# Mutating a nanobody against a Paenibacillus DUF3024 domain-containing protein

Target, the Paenibacillus DUF3024 domain-containing protein: MDDFTKKRIQKIMNNYTENALPEHIKSQIKVGYKIRGNNVTLFQERQAFRSDQWVQLPIAQFRLAENVWKVYWQDSKNKWHFVDDIEPSENFEAQLEIVNNGHNGVFMLY

Starting nanobody, numbered sequentially along the chain: QVQLVESGGGLVQAGGSLRLSCTASGRSISDFVMAWFRQAPGKERDRVSAINTFGSKTWYHDSVKGRFTISRDNAKNTVYLQMNSLKPEDTAVYYCAAADPRRSNSMDDIDYWGQGTQVTVSS

Computed backbone of the complex, before any changes:
Amino acid sequence: MDDFTKKRIQKIMNNYTENALPEHIKSQIKVGYKIRGNNVTLFQERQAFRSDQWVQLPIAQFRLAENVWKVYWQDSKNKWHFVDDIEPSENFEAQLEIVNNGHNGVFMLY
Amino acid sequence: QVQLVESGGGLVQAGGSLRLSCTASGRSISDFVMAWFRQAPGKERDRVSAINTFGSKTWYHDSVKGRFTISRDNAKNTVYLQMNSLKPEDTAVYYCAAADPRRSNSMDDIDYWGQGTQVTVSS
């Protein structure tokens, strides 16, 4: 993606991930993002079961193609799937809000 | 192994209220995203509501939004569904469900199901 789009996405995602969780929960769960090429990946970090080690778990991925954002989810086998009942959109914030609201229970992990 | 046991179902008149409870044994529900599903006669099981592990995010099917409230009490190992302004179309068997977020990021991967409790709403 171009530098203007990348910088805009970074501002949106910094604000989202900093405010996604109540302050008292942030010691237990972290929310972050990565940008790689045209892909924006939203992820959580949680402590592993009965461990002090943190594990990173993808929540959703936003893929930019032909000026529209497609939303993907990752299954338990680490395979990404297009969410076919979320229409591709030029509006990244709209796609992020759909994920934030859980979208029929698909994105409830954080 | 986790066992989920629902209670609080029954017969109620339209406009009435019920509170469903789901108590877990075996593991703490603090490990799980918790959800309610329902299945009406002749229909597929459908998602009703969900709540994340620490209760900061909830989701509701549009048909119940504003009428139903999901909540959790991790100290009692229990999740609730408060159902207000009940309609005959809410008649169904209601199922409690648990999903481990460390295994999947989707409610399509349910790890444990309850046996269900009947809710019948008369007109």

None of these binders was made or tested, so all structures and binding effects are predictions.

## 1. N52R

N52R appeared detrimental to predicted binding. In the parent (the best design so far), N52 of CDR2 lay against target Y110 and hydrogen-bonded to its backbone. The mutant could not be placed reliably on the target, perhaps because arginine was too long for this spot.

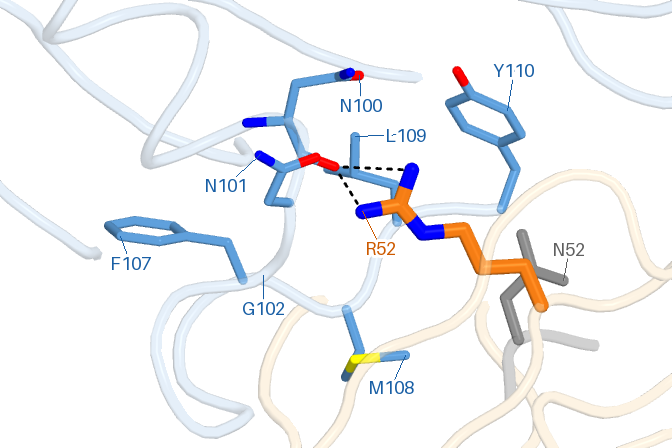
N52R near target M108, L109 and Y110, with the old side chain gray, the new one orange and target residues blue. Throughout, dashed lines are the polar contacts of just the one model drawn; only those that persist from model to model count as bonds in the text.

## 2. S56L/N105Y

The S56L/N105Y mutant was predicted to bind about as well as the parent. In CDR2, leucine touched target P22 as serine had. In CDR3, tyrosine gave up a hydrogen bond to the target's I59 backbone for one to Q44, and packed against I59 and M108, possibly an even trade.

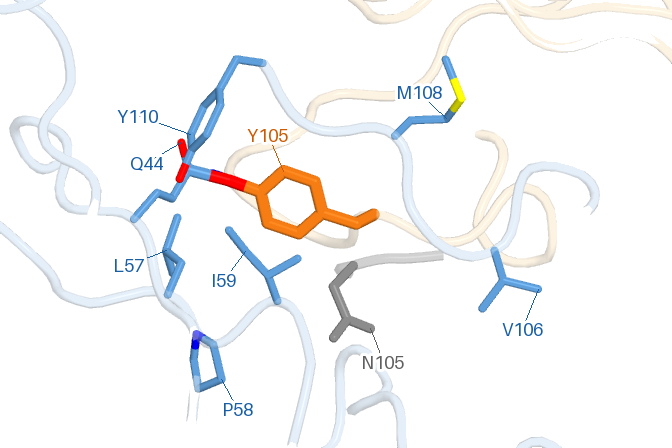
N105Y with target Q44, I59 and M108.

## 3. D108L

D108L yielded a binder expected to grip the target more firmly, and it became the parent. This CDR3 aspartate had made no lasting contact, whereas leucine settled against target W73 and V106. Covering those hydrophobic side chains apparently outweighed the loss of binder N105's hydrogen bond to target I59.

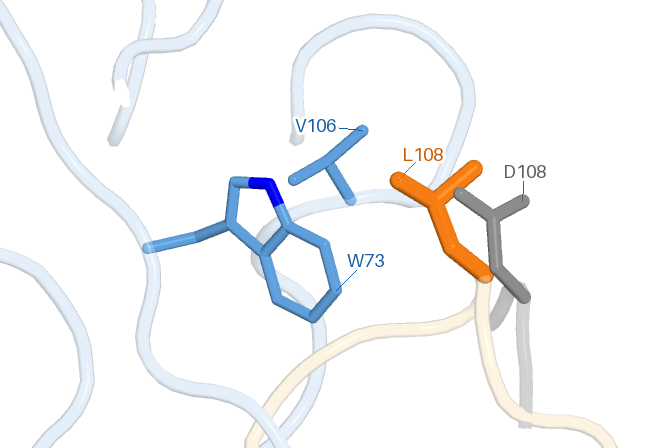
D108L with target W73 and V106.

## 4. N52V/P101I

Relative to the parent, N52V/P101I hardly altered the modelled association. Valine lost the hydrogen bond to target Y110 but packed against Y110 and M108, while isoleucine in CDR3 leaned on target R46, which proline had only grazed. The added packing may have paid for the missing bond.

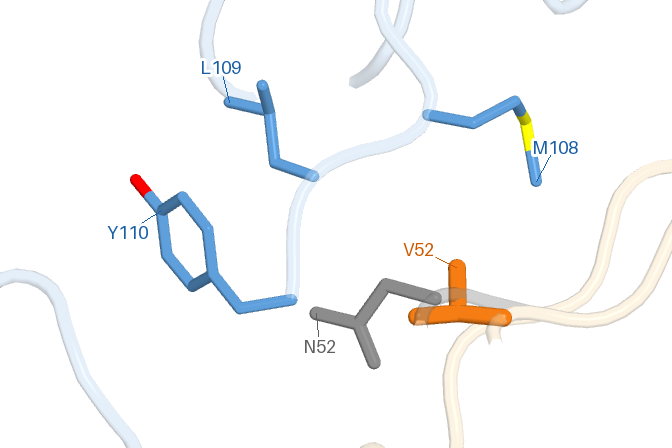
N52V with target M108, L109 and Y110.

## 5. S106G/M107L

After S106G/M107L, the target was predicted to be bound about as well as before. Glycine gave up serine's packing against target W73 and V106. Next door in CDR3, leucine kept methionine's packing and backbone hydrogen bond with target G105. The pair was not carried forward.

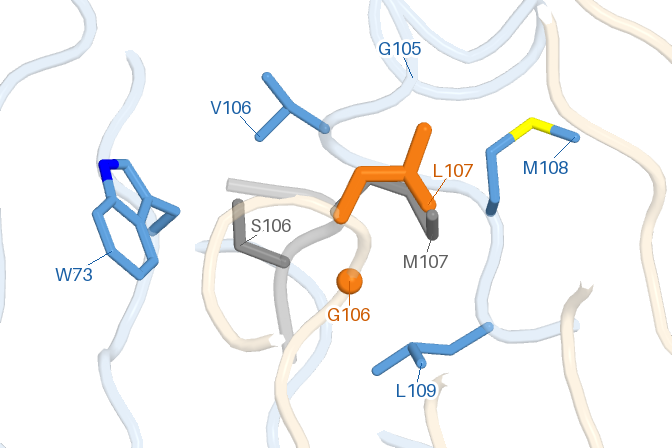
S106G/M107L with target W73, G105, V106 and M108.

## 6. N105M

N105M came out as a neutral change in the predictions. Asparagine barely reached the target in this parent, while methionine lay across target Q44, L57, P58 and I59. Nearby, binder S104 gained contacts and binder M107 switched its backbone hydrogen bond from target G105 to V106. The extra contacts brought no clear benefit.

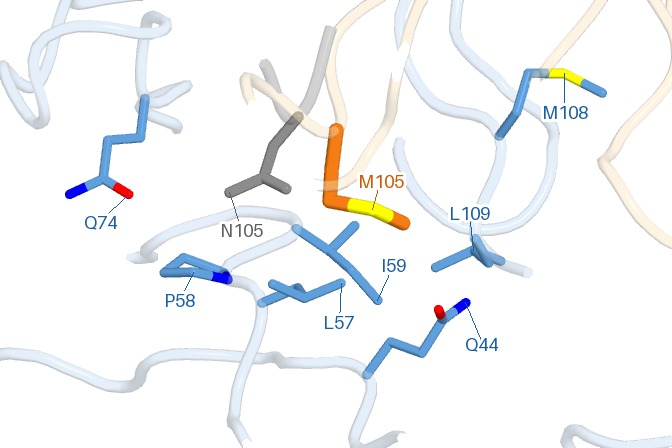
N105M with target Q44, L57, P58 and I59.

## 7. S30T

S30T looked inconsequential for predicted binding. Neither serine nor threonine at this CDR1 position held a contact with the target, so the added methyl group presumably had nothing to act on.

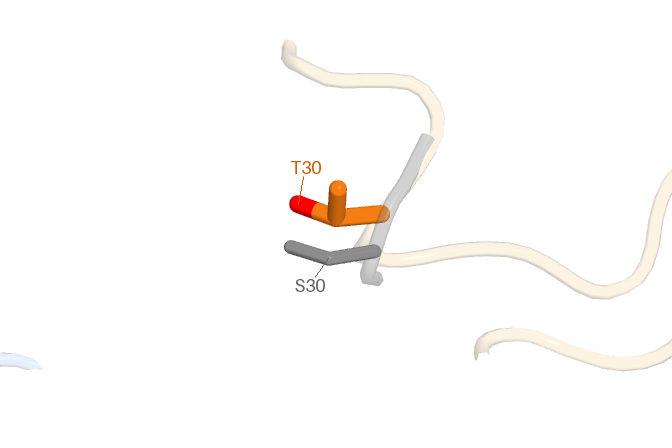
S30T, with no target residue close enough to draw.

## 8. M107L

M107L alone was predicted to leave the binder better able to bind, and it was kept. Leucine preserved the contacts with target G105 and added packing against target M108, while binder N105 gained a hydrogen bond to the M108 backbone. Since S106G/M107L had been neutral on the same parent, the glycine probably cancelled this benefit.

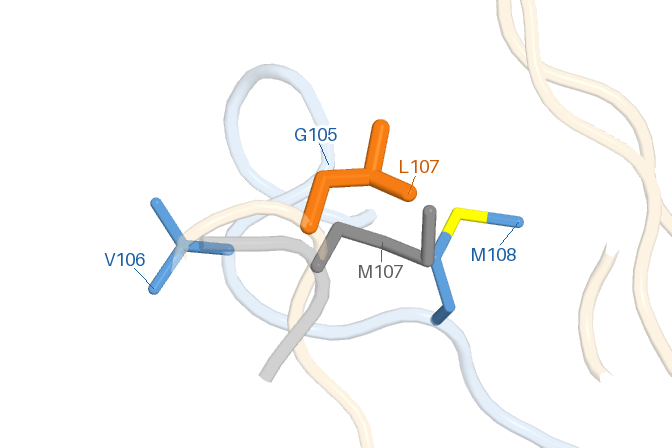
M107L with target G105, V106 and M108.

## 9. D109S

D109S gave a binder expected to hold the target less firmly. This CDR3 aspartate had rested on target W73 and hydrogen-bonded to both the side chain and backbone of S76. Serine only brushed S76, and binder R103 and S104 lost their hold on it too. A new bond from binder N105 to target Q44 apparently could not compensate.

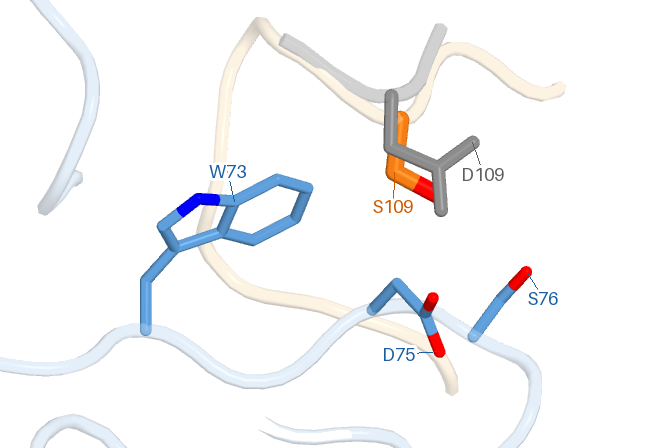
D109S with target W73, D75 and S76.

## 10. P101K/S104Y

P101K/S104Y greatly weakened the modelled association. Lysine lost proline's packing against target R46 and put a positive charge near that arginine, while tyrosine touched target S76 as serine had. Binder A50, N52 and K57 also lost contacts, suggesting that the disturbance spread to CDR2. Either mutation could have been responsible.

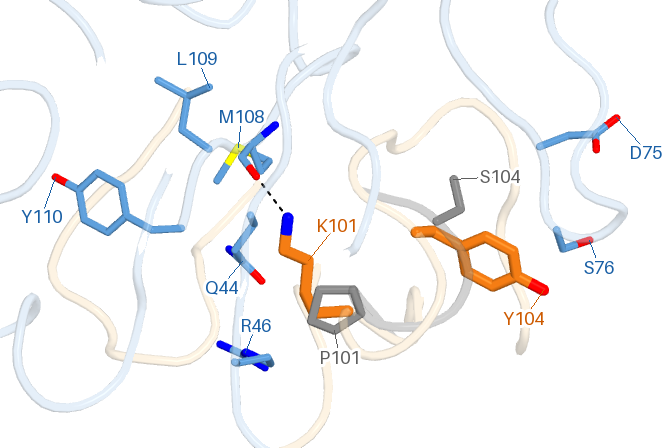
P101K/S104Y with target Q44, R46, D75 and S76.

## 11. S106E

With S106E, the target was predicted to be bound far worse than by the parent. Serine had fitted against target W73 and V106 and hydrogen-bonded to the V106 backbone. No dependable arrangement emerged for the mutant, plausibly because this snug, largely nonpolar site could not take a longer, charged side chain.

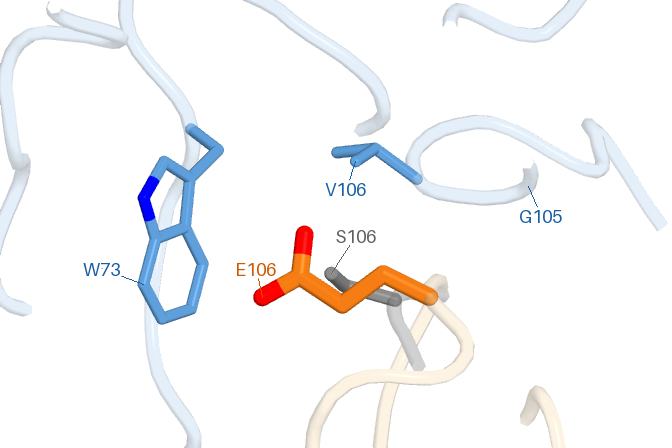
S106E with target W73, G105 and V106.

## 12. S56N/D109E

The computed verdict on S56N/D109E was no real change, so the parent stayed. Asparagine, like serine, only skimmed the target. Glutamate retained the packing on target W73 and the hydrogen bonds to S76, and also touched D75. Keeping the carboxylate seemed to preserve this anchor, although binder S104 and N105 each lost a contact.

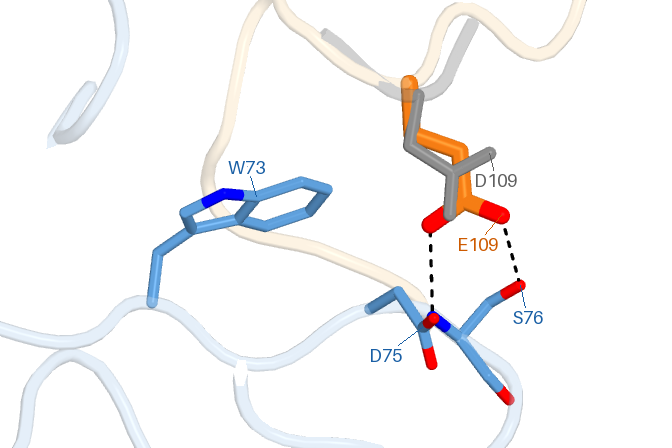
D109E with target W73, D75 and S76.

## 13. N105M

N105M, tried on the parent that now carried L107, appeared harmful to predicted binding. Methionine packed against target Q44, I59 and L109 and kept the backbone pairing with M108, but could not replace asparagine's side-chain hydrogen bond to that residue. That bond, absent in mutant 6's parent, may explain the different result. Binder N52 and P101 also lost contacts.

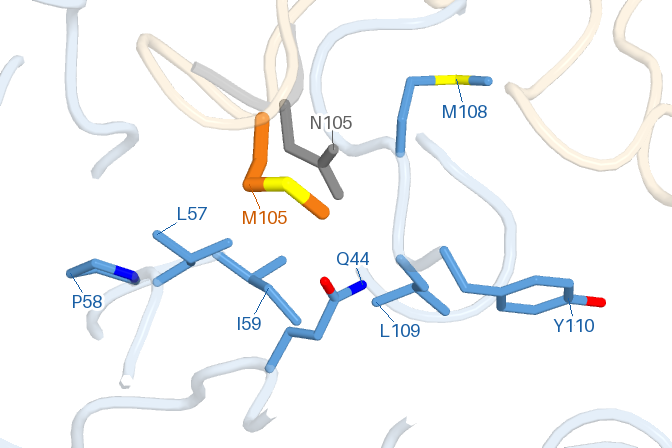
N105M with target Q44, I59, M108 and L109.

## 14. V33I/A99L

The V33I/A99L mutant was expected to bind better and became the parent. In CDR1, isoleucine sat against target M108 as valine had, and CDR3 position 99 made no stable target contact before or after. Binder N105 even lost its side-chain bond to the target's M108 backbone. The contacts did not explain the gain, and neither mutation was tried alone.

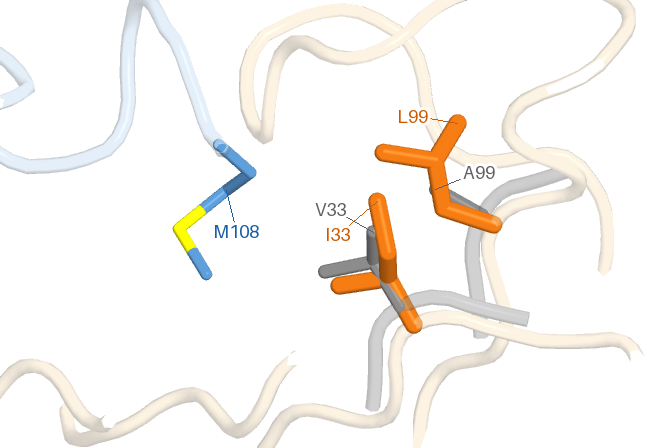
V33I/A99L with target M108.

## 15. W59K/D109R

W59K/D109R yielded a binder predicted to grip far less firmly. It removed the CDR2 tryptophan that lay on target N104 and reversed the charge of the residue bonded to target S76. The model found no convincing placement for the mutant, so the damage could not be divided between the two.

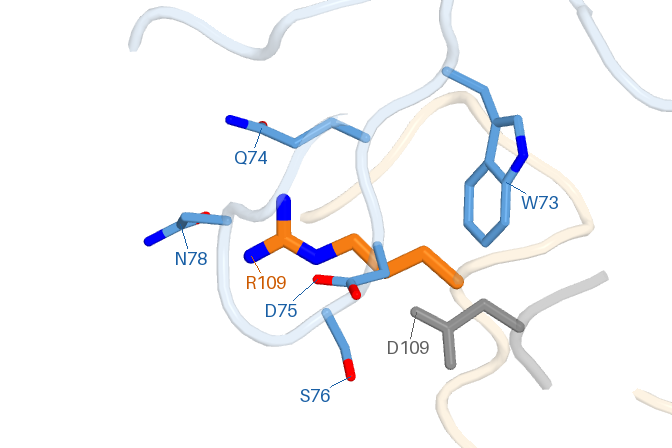
D109R near target W73, D75 and S76.

## 16. S56F/N105M

S56F/N105M strengthened the modelled association, and both mutations were kept. Where serine had only grazed target I25, phenylalanine covered P22, I25 and Y110, a surface suited to an aromatic ring. Methionine packed against target Q44, I59, L109 and Y110, and this time asparagine had no side-chain bond to lose. Binder I33, T53 and P101 gained contacts too. N105M had not helped on earlier parents, which hints at F56, but S56F was never tried alone.

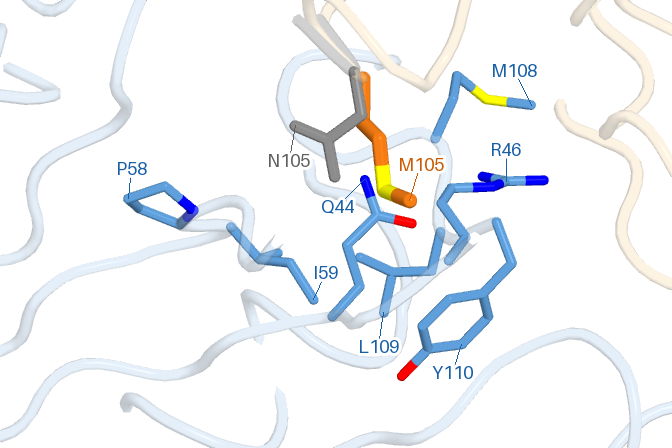
N105M with target Q44, I59, L109 and Y110.

## 17. S106L

Following S106L, binding was predicted to be far worse. Leucine touched target W73, V106 and F107, but serine's hydrogen bond to V106 disappeared, as did the backbone bond between binder L107 and target G105. Binder I33 and N52 also lost contacts. Extra bulk probably displaced the loop, in line with the glutamate result.

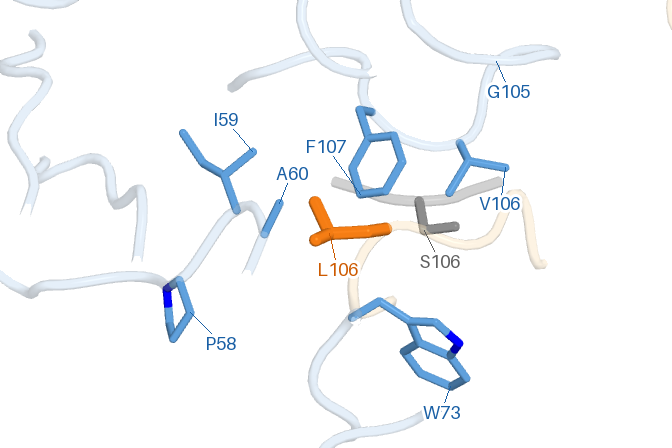
S106L with target W73, G105, V106 and F107.

## 18. F54I

F54I was a large setback in the predictions. The CDR2 phenylalanine had spanned target I25, Q28 and I29, while isoleucine reached only I25, and binder N52 and P101 lost hydrogen bonds. Hydrophobicity alone seemed insufficient without the ring's reach.

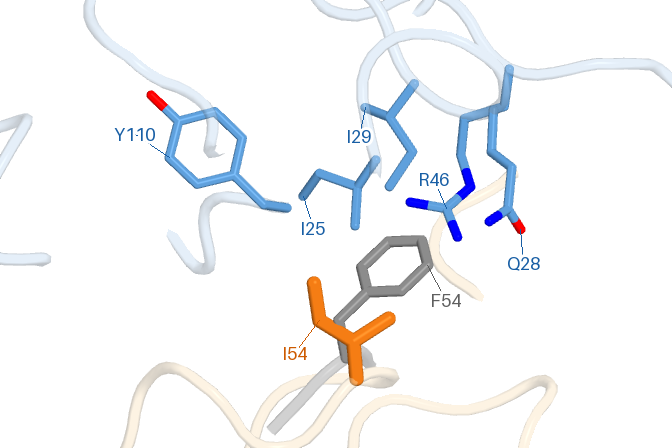
F54I with target I25, Q28 and I29.

## What the predictions favor

The best design was mutant 16, carrying V33I/S56F/A99L/N105M/M107L/D108L. It had a confidently modelled interface and was predicted to bind far better than the starting nanobody.

Its sequence: QVQLVESGGGLVQAGGSLRLSCTASGRSISDFIMAWFRQAPGKERDRVSAINTFGFKTWYHDSVKGRFTISRDNAKNTVYLQMNSLKPEDTAVYYCAALDPRRSMSLLDIDYWGQGTQVTVSS

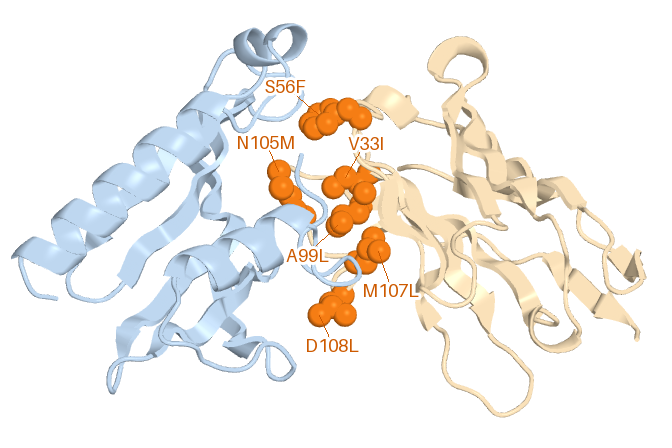
The final complex, with the target pale blue, the binder pale orange and side chains that differ from the start as orange spheres.

The predictions favored hydrophobic side chains around the target's C-terminal loop, G105 to Y110, and nearby W73. The clearest cases were leucines at binder positions 107 and 108, each beneficial alone. In CDR2, they favored an aromatic ring at 54 over target I25, Q28 and I29, and probably another at 56 over P22, I25 and Y110. Binder I33 and L99 were supported only as a pair, and M105 only together with F56.

Polar anchors mattered as well. Binder position 106 did best with a small serine bonded to the target's V106 backbone, and 109 with a carboxylate reaching target S76. Position 52 suited a compact residue beside target Y110, and binder residues 105 and 107 paired their backbones with target M108 and G105.

The models argued against bulk or charge at binder position 106, arginine at 52, serine at 109 and isoleucine at 54, as well as the combinations P101K/S104Y and W59K/D109R. Added packing tended not to pay when it cost the surrounding hydrogen bonds.